The target is a bacterial 3-keto-disaccharide hydrolase domain-containing protein.

Target sequence: MKRFLFLSITLALAAGAYADEAKTVGRVELFNGQNLEGWKTFLPDEKADPEETWSVKDGVIHCSGDPVGYLRTTRGYENYTLYFEWRFPGKGGNSGVLLHGSEPDQVWPKSIEGQLESGNAADLWVIGGADFAEHTNPDDRRVPRREASNEKPLGEWNAYKVVCDGDTIELYVNGLLQNRATECTETKGFIGFQSEGAPIEFRNLYLEPIRK

Starting minibinder sequence: MSDDLTIEEKIDAVEQAIYFVERKLQSLNRRADDDDDSEADRITRARDAAILEAALPELRQLFAELKAQQQ

Structure prediction before any mutation:
């Protein structure tokens, strides 16, 4: 009994890592529609109340855009297709999805960003020493989207599909491939969403594992 | 205070500053094409962009110097 229990605990830790990969065989809900379980906030202003910046109402994550910071998964992920929807409920502004993020938490953490700024969705940005082959100008952190913007009008929901497959990231906006990063230096890590000056909303966040 | 920072910490701080400047310039330059802007708003954005454009090469030079010290 104790030997089987110990083996089960040890196997659970290894199976925990294994189960995270096996759990990602099917659809994994990142957002439960009710609260931010499985997420943490980082706001460098220690006096800021995270609930004033990040809240959940009627199946929607609301970000005020102030102060600057991010909401991120507590777990790291690799080899997945990420799906989420976003909209700017007012005038447009800036935000981004942080991919393959690593500690320490800071503004901004080492990561590759799929931008969400209105008009610039799917621009790629390198942060904190993260990099990829298409970033050929070391004086510029940005690699612009490859196609004309196909964002919906402000106030309407856009769909983002992010394919993180090994060392490759592909960004699709509303079904159109807008950008691709290859030979990424980071291939796993947390997924985050920026608070960066403007109210923005997110919903229907989930991922589907990519079998390796 | 900067004397207490490691080279890696200095590099990170300067890179974050460059990121914020580049990000702000992207935003300022996009909004410059918005026909709904007041004249005062256009003047303010142009002034802000000019200040940041002047600062950016200096930040990039500092970053390059810090990276060279890592060798």
């Amino acid at each position: 009994m104790k030997r089987f229990l110990f083996l089960s605990i040890t196997l659970a830790l290894a199976a925990g890592a294994y189960a995270d990969e096996a759990k990602t065989v099917g659809r994994v809900e990142l957002f439960n529609g009710q609260n931010l379980e499985g997420w943490k906030t980082f706001l460098p202003d220690e006096k800021a109340d995270p609930e004033e910046t990040w809240s959940v109402k009627d199946g929607v994550i609301h970000c005020s855009g102030d102060p600057v910071g991010y909401l991120r998964t507590t777990r790291g992920y690799e080899n997945y297709t990420l799906y989420f929807e976003w909209r700017f409920p007012g005038k447009g502004g800036n935000s981004g999805v942080l991919l393959h993020g690593s500690e320490p938490d800071q503004v901004w953490p080492k990561s590759i960003e799929g931008q969400l700024e209105s008009g610039n969705a799917a621009d790629l940005w390198v942060i904190g020493g993260a990099d990829f082959a298409e970033h050929t100008n070391p004086d510029d952190r940005r690699v612009p989207r490859r196609e004309a913007s196909n964002e919906k009008p402000l106030g309407e929901w856009n769909a983002y599909k992010v394919v993180c497959d090994g060392d490759t990231i592909e960004l699709y906006v509303n079904g159109l491939l807008q950008n691709r990063a290859t030979e990424c230096t980071e291939t796993k890590g947390f997924i985050g969403f920026q608070s960066e000056g403007a109210p923005i909303e997110f919903r229907n966040l989930y991922l589907e594992p990519i079998r390796k | 205070m900067s004397d207490d920072l490691t080279i890696e910490e200095k590099i990170d701080a300067v890179e974050q500053a460059i990121y914020f400047v580049e990000r702000k310039l992207q935003s300022l330059n996009r909004r410059a094409d918005d026909d709904d802007d007041s004249e005062a708003d256009r003047i303010t954005r142009a002034r802000d962009a000019a200040i940041l454009e002047a600062a950016l090469p200096e930040l990039r030079q500092l970053f390059a110097e810090l990276k060279a010290q890592q060798q």

Every structure described here, and every gain, loss or tie in binding, is a computational estimate rather than a measurement.

Introduced into the starting design, Y19W produced a predicted loss in binding. Y19, on the binder's first helix, had packed against the target's W108, W125 and I127 and hydrogen-bonded to E113 and Q194. The variant could not be placed with confidence. Tryptophan is bulkier and lacks tyrosine's hydroxyl, so it may have fitted poorly into this partly greasy, partly polar site.

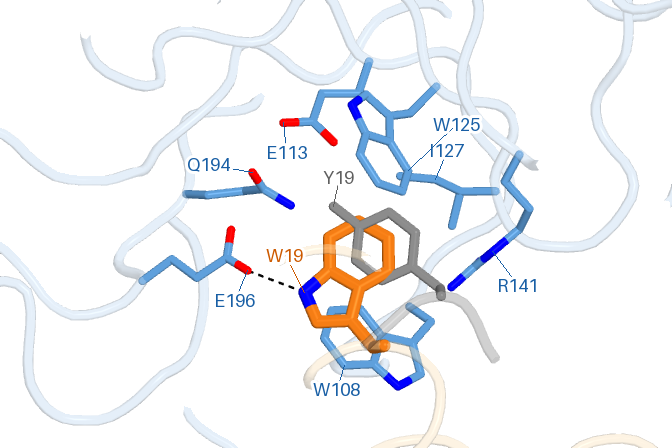
Y19W near the target's W108, E113, W125, I127 and Q194, with the old side chain gray, the new one orange and target residues blue. The close-ups each come from a single predicted structure, whose polar contacts are dashed; the text counts only contacts that most of the models share.

Carrying R23N, the binder was predicted to be far weaker than the current lead, still the starting design. One helical turn beyond Y19, R23 had formed salt bridges with the target's E113 and E196, hydrogen-bonded to N94, Q194 and the S95 backbone, and lain against Q115 and W125. No reliable pose emerged with asparagine, which is probably too short for that network and brings no charge to the glutamates.

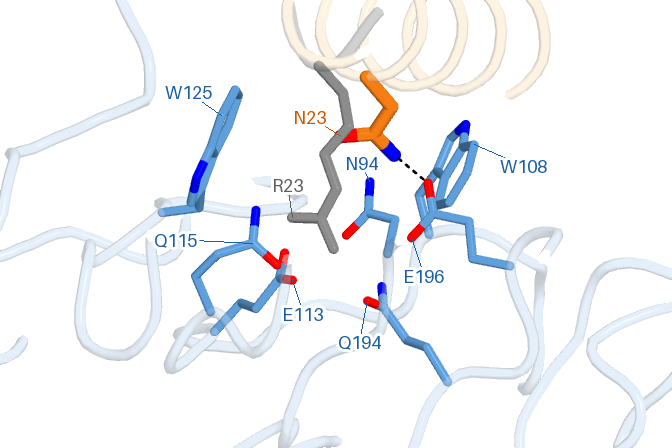
R23N among the target's N94, E113, Q115, W125, Q194 and E196.

For the E15K variant, predicted affinity fell sharply. E15, earlier on the first helix, had made a salt bridge with the target's R141 and a hydrogen bond to the G129 backbone. Lysine puts a positive charge beside that arginine, a plausible reason why the complex no longer had a well-defined arrangement.

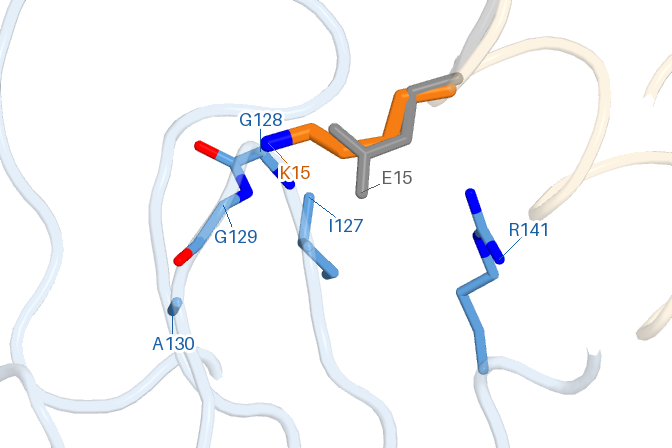
E15K laid onto the earlier design's pose, near the target's G128, G129 and R141.

Q16V was expected to weaken the complex. The binder's Q16 had rested against the target's W108 and hydrogen-bonded to its backbone. Valine has no polar group to offer and is less comfortable in a helix. Either could have mattered, though the variant's placement was too uncertain to say.

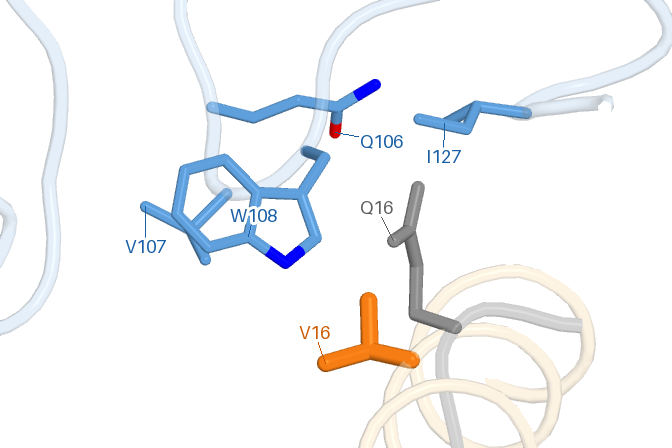
Q16V beside the target's Q106, V107 and W108.

S27N came out as a large predicted improvement and became the current lead. Serine and asparagine alike only grazed the target's E117 from the first helix, so the local contacts did not explain the gain. Elsewhere, the binder's E15 and R30 picked up hydrogen bonds to the target backbone at G128 and G92, respectively, and Y19 reached the target's R141, while Q26 lost its packing against N120. The helix may have settled a little differently.

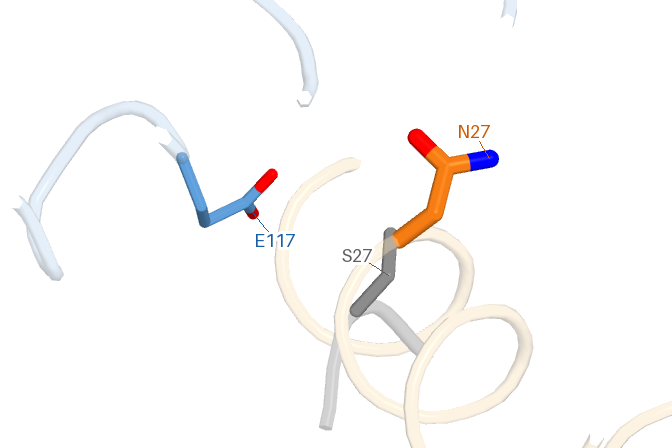
S27N next to the target's E117.

Introduced together into the new lead, R23K and Q26R produced a large loss in computed binding. R23 had been bridging the target's E113 and E196, and Q26, a turn further along, had hydrogen-bonded to the target's Q115. The variant gave no trustworthy pose, and this pair alone could not show which change was responsible.

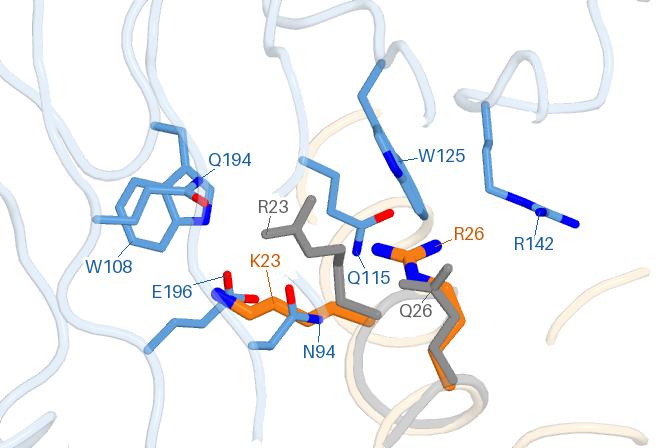
R23K and Q26R laid onto the earlier design's pose, near the target's N94, Q115, W125, Q194 and E196.

With R23K alone, the binder was also predicted to be much weaker than the current lead, and again its position was unresolved. Q26R was therefore not needed for a large loss. Lysine kept the positive charge, which suggests that the site also depended on arginine's broad, flat guanidinium group, able to engage the target's glutamates and hydrogen-bond to N94 and Q194 at once.

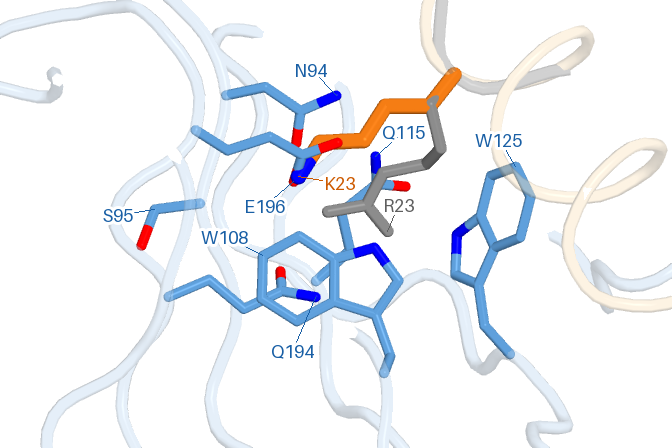
R23K laid onto the earlier design's pose, among the target's N94, S95, Q115, W125, Q194 and E196.

For the variant combining R23W and F63D, modelled affinity dropped steeply, and no dependable pose was found. Tryptophan could not replace the salt bridges from R23 to the target's E113 and E196. F63, on the second helix, had only brushed the target's P138 and R141, but a charge there might have disturbed the binder's own packing. The earlier results make R23W a likely contributor, though the changes were not separated.

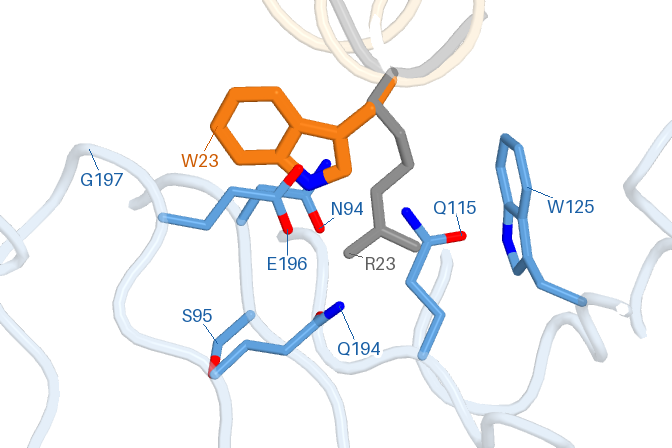
R23W laid onto the earlier design's pose, near the target's N94, Q115, W125, Q194 and E196.

Together, I18L and F20T were expected to strengthen the complex, and both were carried into the current lead. On the first helix, L18 packed against the target's R141 as isoleucine had, while T20 gave up phenylalanine's contacts with V107 and W108. The binder's E22 gained a salt bridge to R141 as E15 lost its own, and Y19 drew away from that arginine. Binder Q26 regained its contact with N120, and R30 moved its hydrogen bond from the target's G92 backbone to that of S118. Neither change can take the credit alone, but the aromatic ring at position 20 was evidently dispensable here.

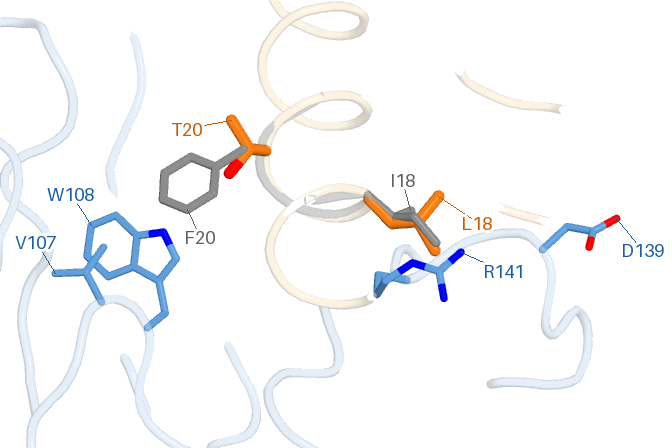
I18L and F20T with the target's V107, W108, D139 and R141.

Q16A with R60K marked a large predicted step back from that lead. Alanine lost the hydrogen bond from Q16 to the target's W108 backbone and made no lasting contact. On the second helix, K60 preserved arginine's packing and backbone hydrogen bond at the target's D139, but lost the salt bridge to D140 while staying near the positive R141. Either missing interaction could have contributed.

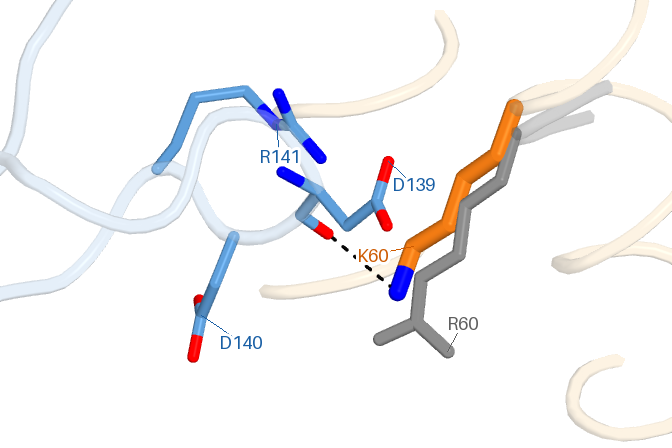
R60K beside the target's D139, D140 and R141.

Placed in the current lead, E15T produced a loss in predicted binding. Glutamate had reached the target's G129 backbone with a hydrogen bond, whereas threonine made only glancing contact with R141. The shorter, neutral side chain apparently could not span the gap.

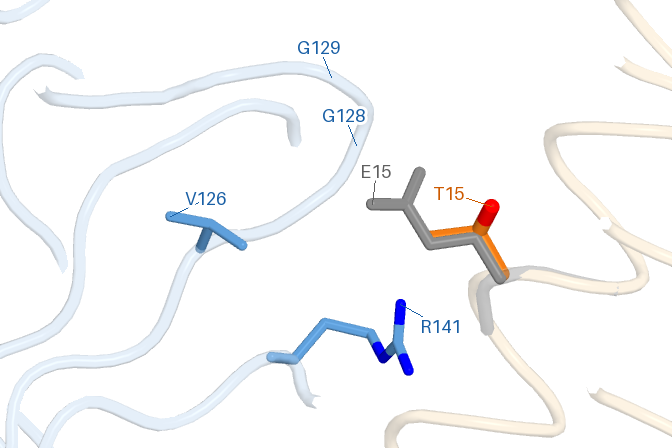
E15T near the target's G128, G129 and R141.

Carrying E15D and Y19M, the binder was predicted to bind about as well as the current lead, which stayed in place. D15 traded the hydrogen bond to the target's G129 for a salt bridge and a backbone hydrogen bond with R141. M19 lost tyrosine's hydrogen bonds to E113 and Q194 but packed against W108, W125, I127 and R141. The binder's Q16 and T20 also gained contacts with the target's W108, while L18 lost its packing on R141 and E22 its packing on W125. These exchanges may have roughly cancelled.

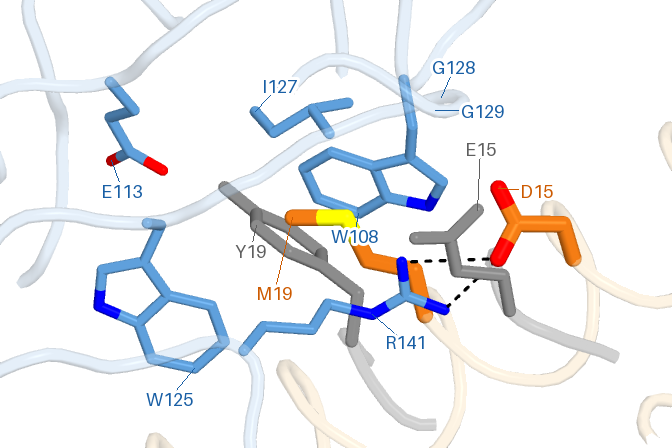
Y19M and E15D among the target's W108, E113, W125, I127, G129 and R141.

For the variant with E8A and E15D, computed affinity fell. Position 8, early in the first helix, had no persistent target contact as either residue. D15 formed a salt bridge with the target's R141 and hydrogen-bonded to the backbone of G128 in place of G129. Further away, the binder's Q26, R30 and R60 lost interactions with the target's N120, S118 and D140, respectively, which may have outweighed the new bridge.

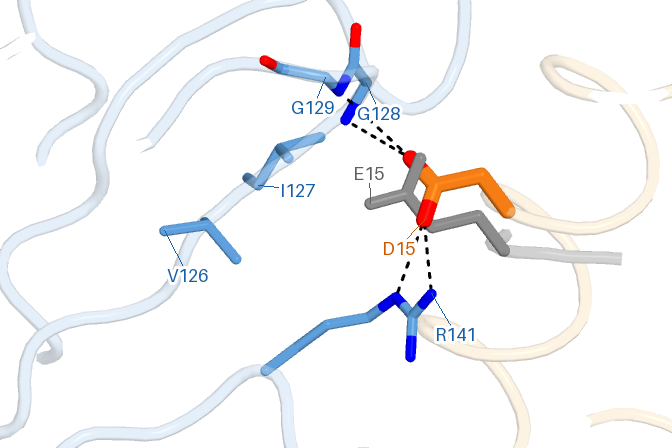
E15D beside the target's G128, G129 and R141.

E15D on its own was expected to weaken the complex too, so the decline did not require E8A. Aspartate again bonded to the target's G128 backbone and paired with R141, and the binder's R60 was no longer close to that like-charged arginine. These seemingly favorable contacts did not account for the result, a reminder that adding a salt bridge need not improve a design.

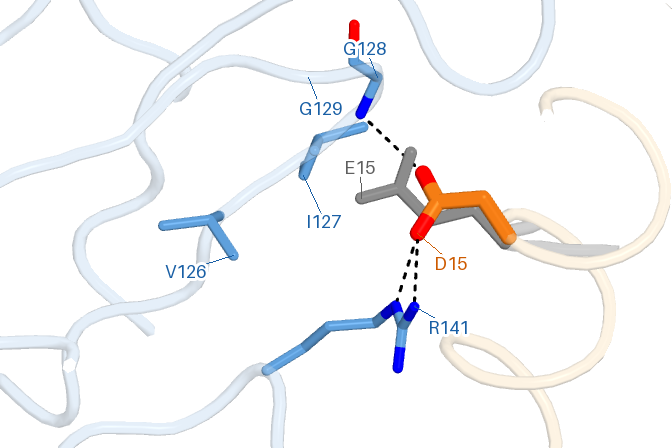
E15D alone, near the target's I127, G128, G129 and R141.

The pairing of Y19M and E22L was a severe regression in predicted binding. Besides removing tyrosine's hydroxyl, it replaced E22, which had packed against the target's W125, D140 and R141 and held R141 through a salt bridge and a backbone hydrogen bond. The binder adopted a different pose in which neither new residue kept steady contact with the target. Losing polar anchors on neighboring turns may have unseated the helix, although E22L was not tested separately.

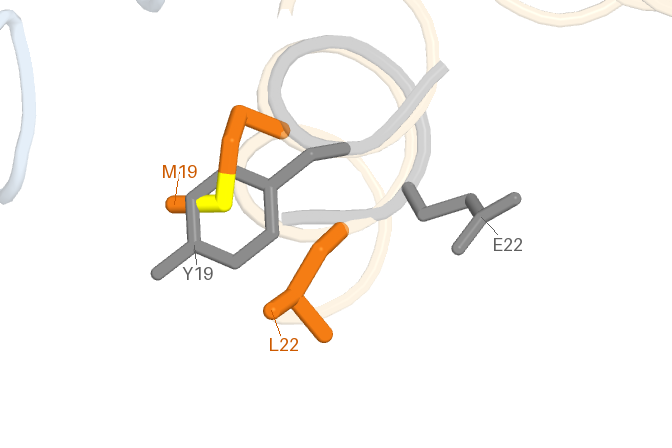
Y19M and E22L with the old binder laid onto the new pose, where no target residue is close enough to be drawn.

Added to the current lead, I7L and E15D produced a predicted loss in binding. Neither isoleucine nor leucine at position 7, near the start of the first helix, engaged the target consistently. D15 once more contacted the target's G128 backbone and R141, while the binder's Q26 lost its contact with N120 and R30 let go of S118. The outcome resembled that of E15D alone, with no sign of a rescue by I7L.

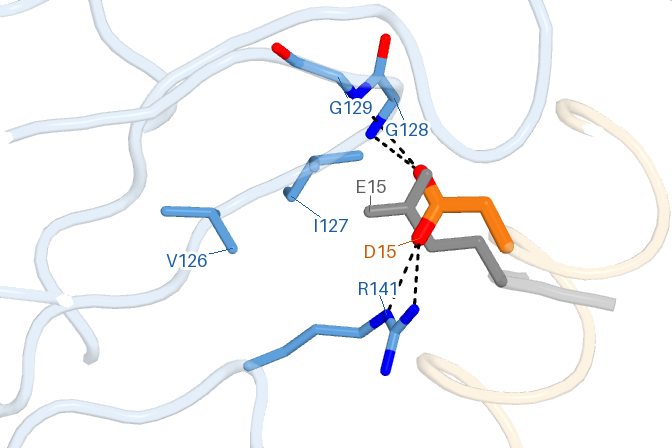
E15D with the target's V126, G128, G129 and R141.

With Y19M as its only change, the binder was computed to be far weaker than the current lead and could not be positioned reliably. Methionine is hydrophobic but lacks both the rigid ring that lay against the target's W108, W125 and I127 and the hydroxyl that reached E113 and Q194. Its earlier tie alongside E15D thus seems to have depended on that combination, since each change was unfavorable alone.

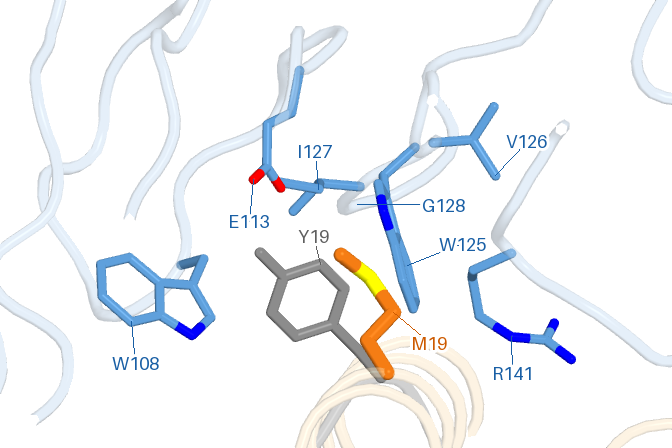
Y19M laid onto the earlier design's pose, among the target's W108, E113, W125, I127 and R141.

For the variant with Y19M and R31E, predicted affinity again fell sharply. Position 31 on the first helix had no stable target contact with either charge. M19 kept its packing against the target's W108 and I127 but lost W125 and tyrosine's hydrogen bonds. The binder's Q16 and E22 also lost their hydrogen bonds to the target backbone at W108 and R141. New packing by E15 and R30 apparently did not compensate, and Y19M alone could account for a loss this large.

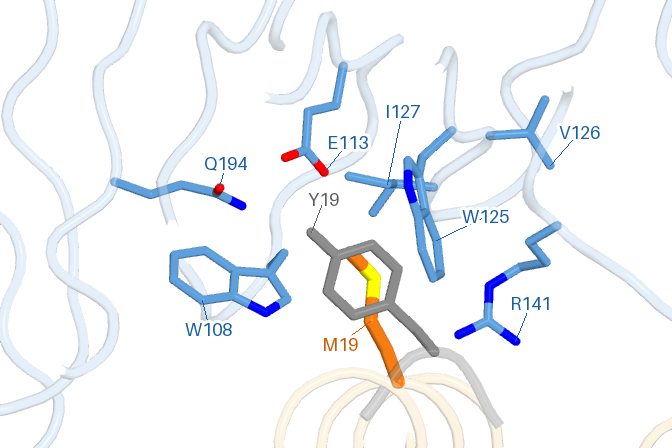
Y19M near the target's W108, E113, W125, I127 and Q194.

The best design overall carried S27N, I18L and F20T. It was predicted to bind far better than the starting design, with a confidently modelled interface.

Final sequence: MSDDLTIEEKIDAVEQALYTVERKLQNLNRRADDDDDSEADRITRARDAAILEAALPELRQLFAELKAQQQ

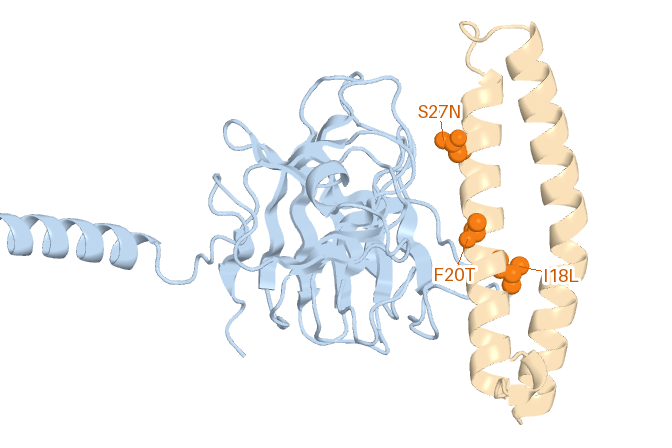
The whole final complex, with the target pale blue, the binder pale orange and the side chains that differ from the start as orange spheres.

For this target, the predictions favor a helix anchored by arginine at binder position 23 and tyrosine at 19. The arginine pairs with the target's E113 and E196 within a web of hydrogen bonds, and even lysine was a poor substitute. The tyrosine combines packing on the target's W108, W125 and I127 with hydrogen bonds to E113 and Q194. Tryptophan fared worse there, and methionine broke even only alongside D15.

Around that core, the predictions favor glutamate at binder position 15, reaching the target's G129 backbone, and glutamine at 16, bonding to the W108 backbone. The binder's E22 and L18 engage the target's R141, Q26 bonds to Q115 and D123, R30 meets E117 and S118, and R60 holds D139 and D140. These are sensible to keep, though their individual contributions were not isolated. Asparagine is favored at 27 despite scant direct contact, and position 20 can do without an aromatic ring when paired with L18. The changes to avoid are replacing R23, putting a positive or shorter side chain at 15 on its own, and swapping the polar anchors for purely hydrophobic residues.